# Fitting a nanobody to a ParE-like toxin

A surface that mixes exposed leucines and prolines with arginines poses an awkward chemical problem: a binder has to cover the greasy parts without leaving the charges cut off from water or a partner. A bacterial ParE-like toxin domain-containing protein presented such a site to a 121-residue nanobody.

The target: MKSHLTDDFFECFAKLPERIKKLARENYKLWAENPYHPSLSFKRGGKKYPAYSARVGLGWRVLGFRDEDTIVWFWIGSHSEYERMIKGL

The starting nanobody: EVQLVESGGGLVQPGGSLRLSCAASGRTDSIEEAGWFRQAPGKGRELVASIFWDDGDTYYPDSVEGRFTISRDNAKRMVYLQMNSLRAEDTAVYYCAALAIDSRGLAVVYWGQGTQVTVSS

Folding the sequences together gives this model.
Amino acid sequence: MKSHLTDDFFECFAKLPERIKKLARENYKLWAENPYHPSLSFKRGGKKYPAYSARVGLGWRVLGFRDEDTIVWFWIGSHSEYERMIKGL
Amino acid sequence: EVQLVESGGGLVQPGGSLRLSCAASGRTDSIEEAGWFRQAPGKGRELVASIFWDDGDTYYPDSVEGRFTISRDNAKRMVYLQMNSLRAEDTAVYYCAALAIDSRGLAVVYWGQGTQVTVSS
């Protein structure tokens, strides 16, 4: 599965705690090898749009839009922000 | 599977302190991270403290930094949240949560039932 990271993603990423940045990089490597690695919880979160999420530790999530075999990661942030965003997706 | 039971919630005056406890049972050796979330009416659950099980590294958002302290006791399988200098805006249901590997090898978040904290307002 191919992926791209948006400018918006990098803006969100820059705001993360350093420990979470490290964990997100590790999870991206795992995802690149196997998107369905059990520790990632990679799944469709949106009903209206093909929005997919993956877990970064206990309190953080990453979001991307999937088109065929490509995902465009556009956001990473806290669980509470994720819950608000997913309602519109 | 991991079971979590919170205790220690209650009514407290502004500026007061409260200590929450969370007892973990079941497959507790599979826990990788534990934390406390809170949920005020009409809002989503907000992470207020977390701790990595292996090295004890902690995280706090700015809203509670310097006022809240998370700790763990691995031998007793306990997670604690010390809340100091409480404010009206800290009023919420507080949930203990744990990220653990289940029997199928999947990373799952387990939740307690929650404990109410009310700061006199």

The structures and binding changes described here were all computed, not measured. Residues are numbered sequentially along each chain, not by an antibody scheme.

At the start, the nanobody's CDR2 loop lay against the target helix bearing Arg19 and Leu23. CDR1, CDR3 and part of the framework gathered around the target's Leu58 loop, and CDR3 also reached the target's Pro38 and Ser39. Each design made one substitution in the parent, the best design up to that point, and only predicted improvements were carried forward.

## The Arg19 helix and the Leu58 loop

The short version for F52I: likely worse binding. In CDR2, Phe52 had rested against the target's Arg19 and Leu23, and with isoleucine there the complex could not be placed reliably. A branched side chain may be a poor stand-in for a flat ring on this helix.

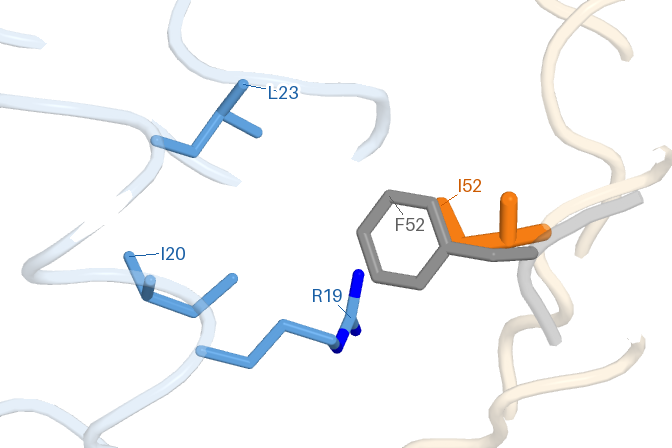
F52I, with the old side chain in gray, the new one in orange, and target residues Arg19, Ile20 and Leu23 in blue. Only one of the repeated predictions is pictured each time, with dashes for its possible hydrogen bonds; the discussion ignores those that don't recur across predictions.

The F52R variant was built from the same parent and was predicted to be the weaker binder. Arginine only grazed the target's Leu23, and the binder's Asp55 lost its salt bridge to target Arg19, although binder Asp57 gained packing there. A positive charge was probably unwelcome beside another arginine.

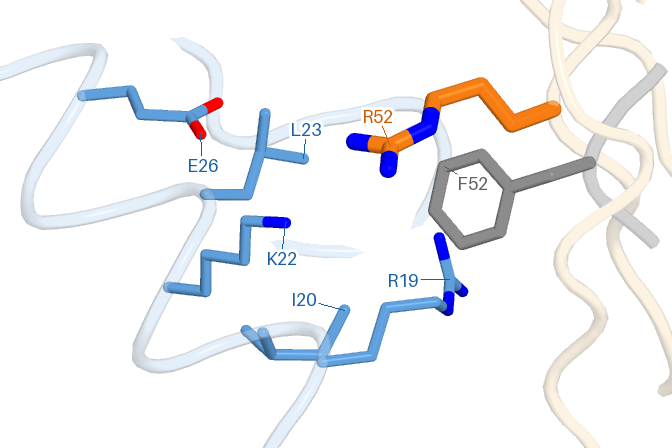
F52R beside target residues Arg19, Ile20, Lys22, Leu23 and Glu26.

Modelling estimated that L99R boosted binding, and this design became the parent. Leu99 in CDR3 had touched the target's Gly57 and Leu58, whereas arginine kept only the Gly57 contact. The contacts alone did not explain the gain.

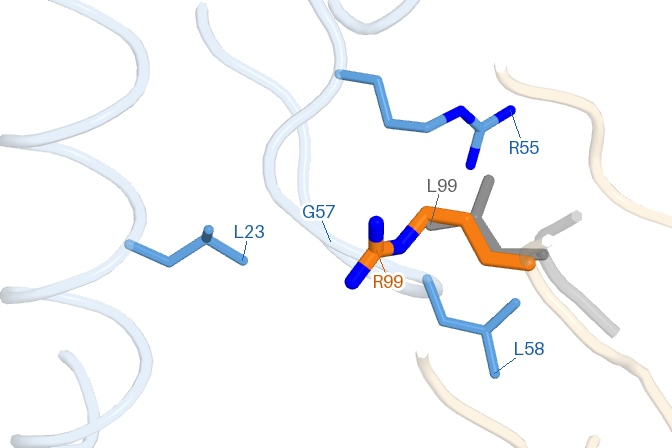
L99R with target residues Leu23, Arg55, Gly57 and Leu58.

E33Y in CDR1: likely a far poorer binder than the parent. Glu33 had both leaned on the target's Leu58 and hydrogen-bonded to its backbone. Tyrosine gave no dependable arrangement, perhaps because its bulky ring could not reproduce that bond in the same space.

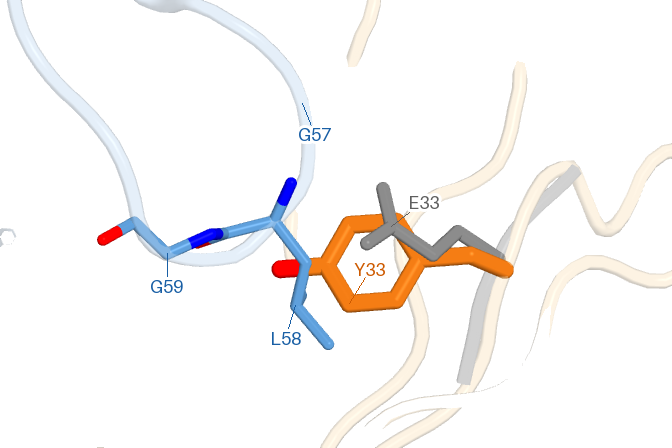
E33Y laid onto the parent's pose, with target residues Gly57, Leu58 and Gly59.

In the prediction, D54N seemed inconsequential for binding and was not kept. Aspartate and its neutral counterpart both merely brushed the target's Arg19 from CDR2. The binder's Asp57 regained a salt bridge to Arg19 that this parent lacked, with no evident benefit.

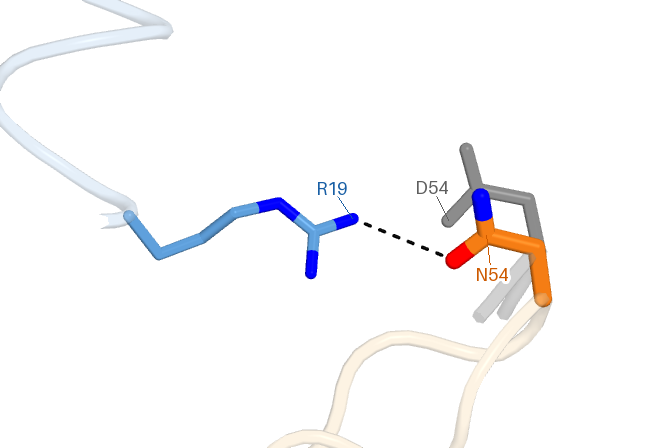
D54N near the target's Arg19.

R99N made predicted binding weaker. Where the binder's arginine had lain against target Gly57, the shorter asparagine scarcely reached Gly57 or Leu58. The nanobody shifted, and its Val109 came away from the target's Arg55, suggesting that reach at position 99 helped to seat CDR3.

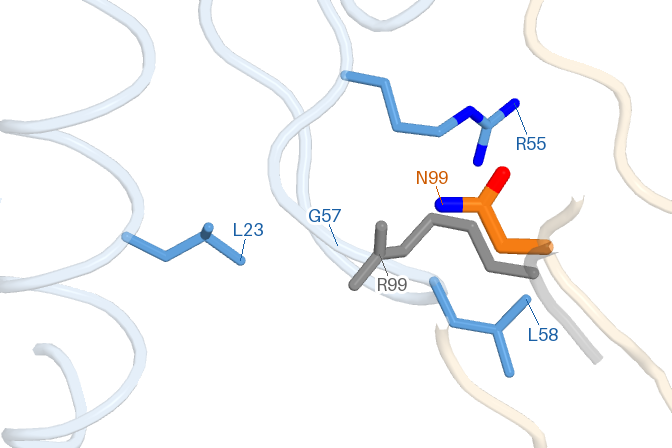
R99N with target residues Leu23, Arg55, Gly57 and Leu58.

The verdict on F52R, now in the parent carrying Arg99: likely much worse binding. Here the binder's Phe52 had spanned the target's Arg19, Ile20 and Leu23. Putting a charge on that largely nonpolar patch left no trustworthy model of the complex.

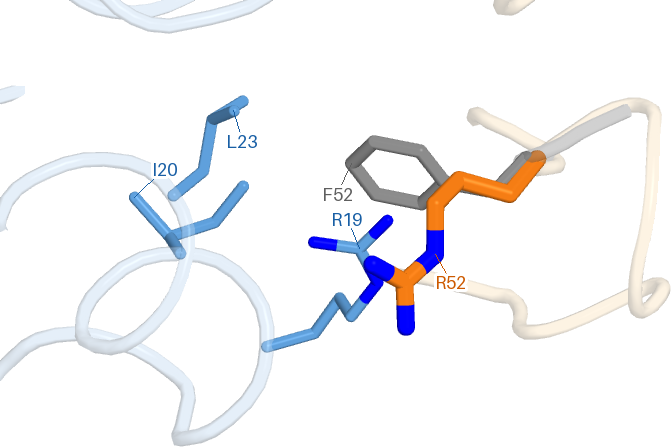
F52R overlaid on the parent's pose, with target residues Arg19, Ile20 and Leu23.

## Around the target's Ser39 and Arg19

The I101F variant was computed to bind neither more strongly nor more weakly than the parent. Ile101 in CDR3 had made no consistent contact, while phenylalanine reached the target's Ser39. A small polar residue presumably offered the ring little to bury, and isoleucine stayed.

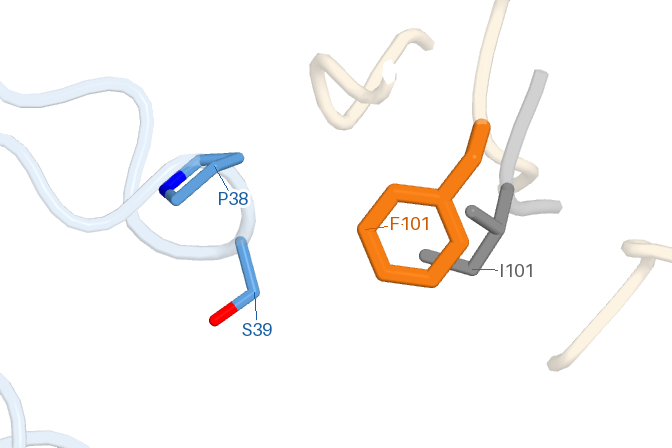
I101F beside the target's Pro38 and Ser39.

The calculations indicated that D55L improved binding, so it joined Arg99 in the parent. Asp55 in CDR2 gave up a salt bridge to the target's Arg19, and leucine found no lasting contact. However, binder Asp57 took up a bridge to Arg19, and framework Phe37 settled against target Gly59. The benefit may therefore have been indirect.

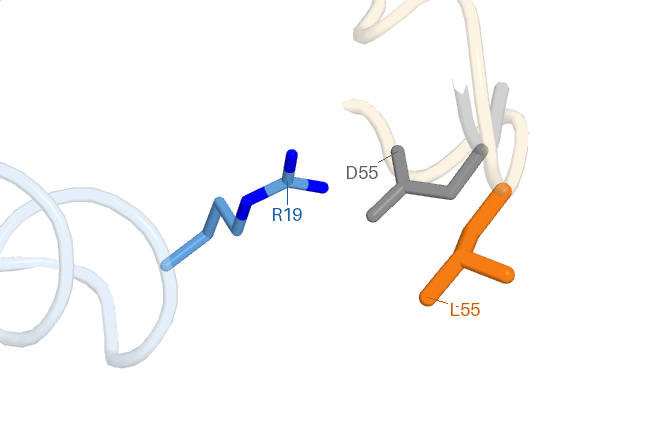
D55L near the target's Arg19.

A107Y in CDR3: likely on par with the parent, which kept its alanine. The hydrogen bond to the target's Ser39 came from the binder's backbone and survived the swap. Tyrosine added packing on Ser39, and binder Arg99 met target Leu58, without any apparent reward.

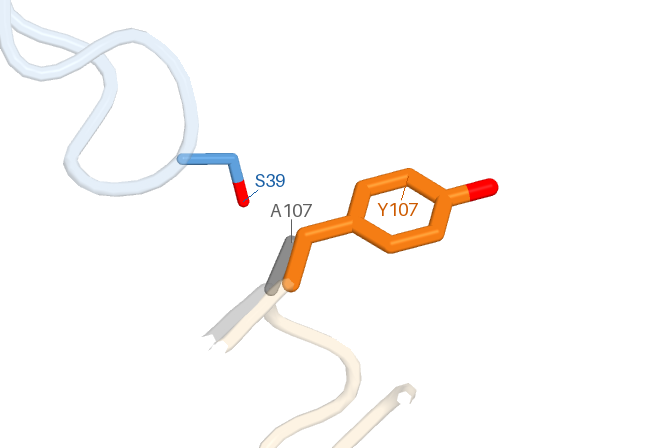
A107Y beside the target's Ser39.

Placed in the parent, F52D appeared strongly unfavorable to modelled binding. The ring's contacts with the target's Arg19, Ile20 and Leu23 gave way to an uncertain placement. Aspartate could in principle pair with arginine, but it probably left the two hydrophobic residues uncovered.

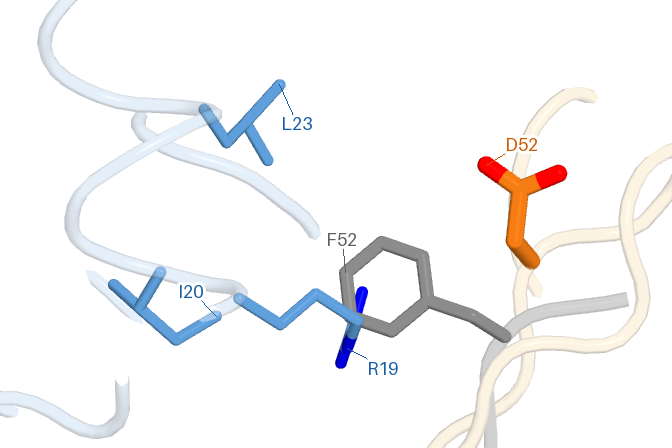
F52D laid onto the parent's pose, with target residues Arg19, Ile20 and Leu23.

D54E weakened the computed binding. In this parent, binder Asp54 had formed a salt bridge with the target's Arg19, whereas glutamate held no stable contact. The charge was unchanged, so the extra methylene probably carried it out of position.

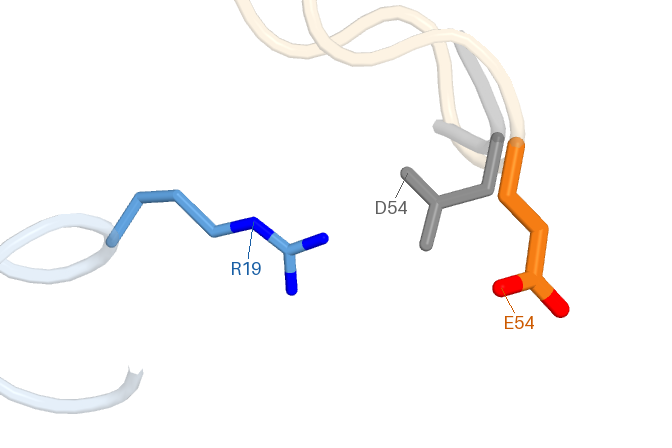
D54E near the target's Arg19.

## The target's Gly57 and the neighboring helix

In brief, R99S likely meant far worse binding. Serine hardly touched the target's Gly57, where arginine had rested, or Leu58, and the nanobody moved. Its Phe37 left target Gly59, its Ala107 lost the hydrogen bond to target Ser39, and its Val109 left target Arg55. As with asparagine, shortening this side chain seemed to unsettle other parts of the interface.

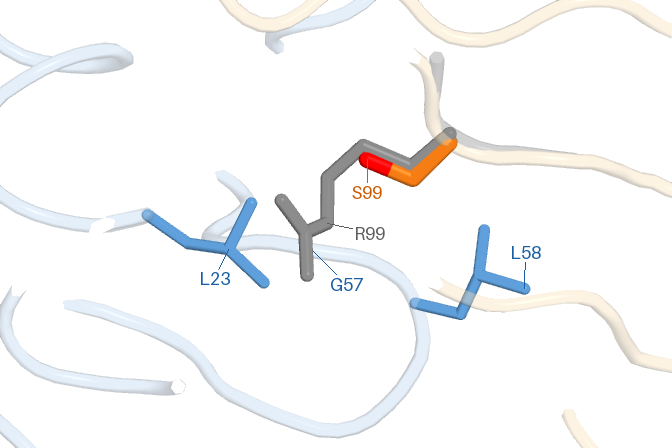
R99S with the parent laid onto the new pose, showing target residues Leu23, Gly57 and Leu58.

Built from the same parent, the D57E variant was predicted to bind about equally well and was set aside. Both acids packed against the target's Arg19 and formed a salt bridge with it. Unlike position 54, this CDR2 position apparently had room for either length.

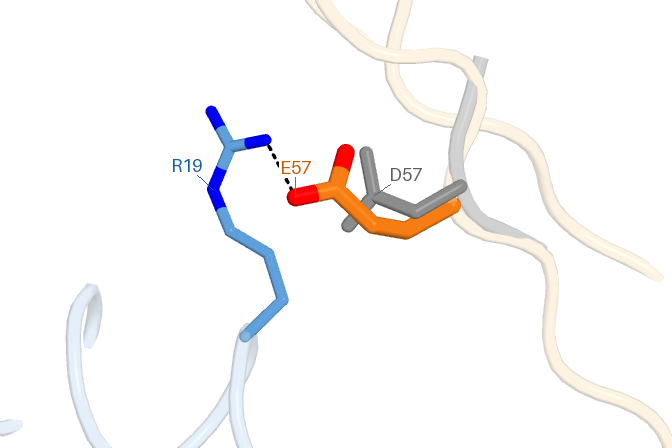
D57E beside the target's Arg19.

By the model's estimate, F52G sharply diminished binding. Glycine left no side chain to cover the target's Arg19, Ile20 and Leu23, and no convincing complex emerged. Since no charge was introduced, this pointed to the missing ring itself, though added loop flexibility may have contributed.

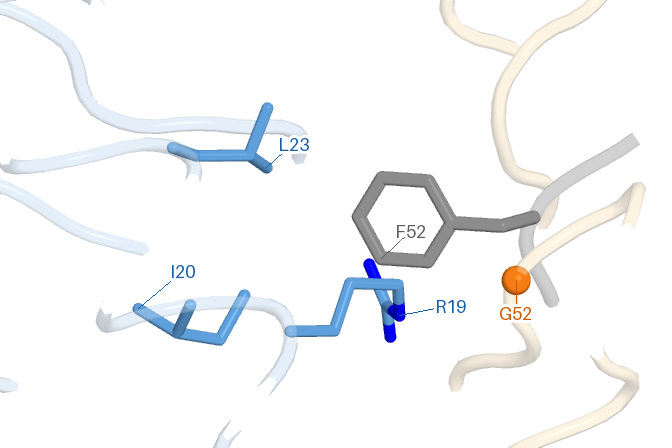
F52G overlaid on the parent's pose, with target residues Arg19, Ile20 and Leu23.

## From the target's Pro38 to Leu58

L106Y in CDR3: likely a better binder than the parent, and it was carried forward. Leucine had contacted the target's Pro38, and tyrosine kept that contact while extending to His37. Aromatic rings often sit well against proline and histidine, which plausibly explained the gain.

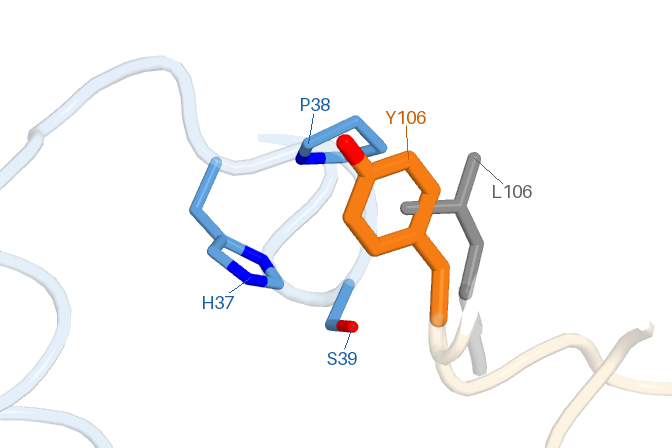
L106Y with target residues His37, Pro38 and Ser39.

E33Y, placed in this updated parent, again seemed highly unfavorable to predicted binding. The binder's Glu33 had still provided packing and a backbone hydrogen bond at target Leu58, and tyrosine again left the binding mode unresolved. The substitutions gathered elsewhere evidently did not compensate.

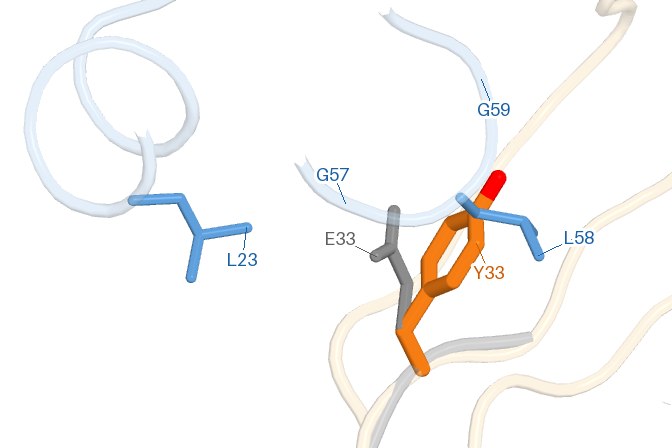
E33Y laid onto the parent's pose, with target residues Leu23, Gly57, Leu58 and Gly59.

V109N made the expected binding stronger and entered the parent. Valine in CDR3 had touched the target's Arg55 and Leu58, while asparagine retained only Leu58. A polar amide may have suited the surroundings of an arginine better, but no new hydrogen bond appeared to support that reading.

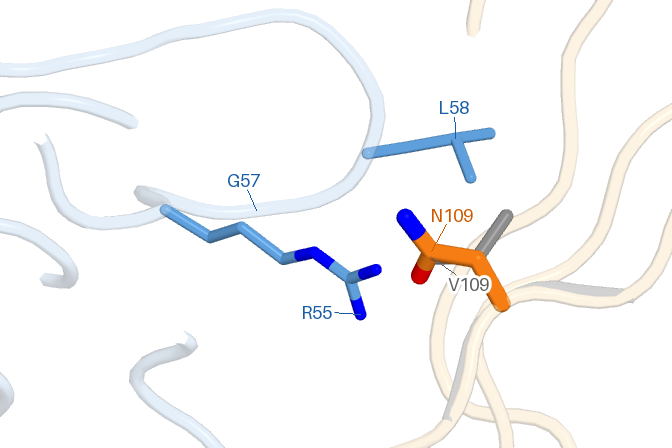
V109N with target residues Arg55, Gly57 and Leu58.

The short version for A98Y: likely no change, so alanine remained. Either residue at this CDR3 position only skimmed the target's Leu58. Next door, binder Arg99 gained a hydrogen bond to the backbone of target Ser39 and contact with Leu58, but also approached the target's positive Arg55. Those effects may have cancelled.

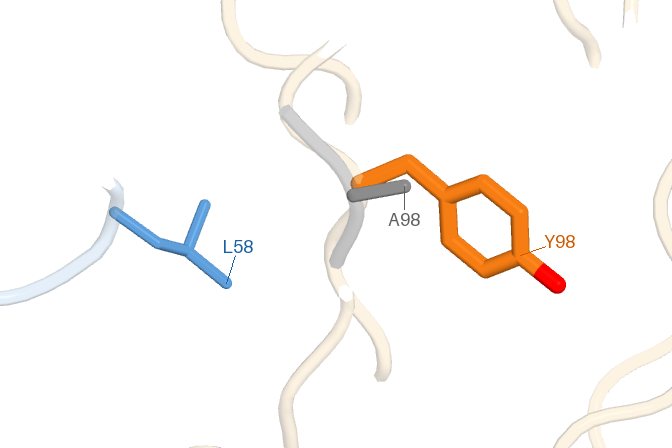
A98Y near the target's Leu58.

## The whole interface

The best design combined D55L, L99R, L106Y and V109N. It was predicted to bind far better than the starting nanobody, and its interface was modelled with confidence.

Its sequence: EVQLVESGGGLVQPGGSLRLSCAASGRTDSIEEAGWFRQAPGKGRELVASIFWDLGDTYYPDSVEGRFTISRDNAKRMVYLQMNSLRAEDTAVYYCAARAIDSRGYAVNYWGQGTQVTVSS

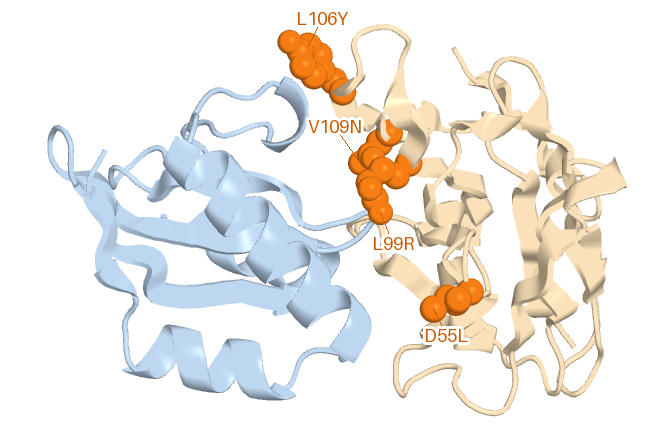
The final complex, with the target in pale blue, the binder in pale orange and the side chains that differ from the start as orange spheres.

On the target's Arg19, Ile20 and Leu23, the predictions favored phenylalanine at binder position 52 over every alternative tried. They also favored acids facing Arg19: aspartate rather than glutamate at 54, and either at 57. At 55, leucine did better than another acid. The binder's Tyr59 covered target Pro17 and Trp60, and the backbone of its Arg45 bonded to target Glu83, though neither was varied.

Around the target's Leu58 loop, where binder Phe37 and Ala97 also packed, the predictions favored glutamate at 33 for its hydrogen bond to the backbone, a long arginine at 99 and asparagine at 109. Over the target's His37 and Pro38, they preferred tyrosine at 106.

The changes to avoid, by these predictions, were removing the ring at binder position 52, putting tyrosine at 33 and using a short polar residue at 99. Extra aromatic bulk at 98, 101 or 107 brought no computed advantage, even where it added contact.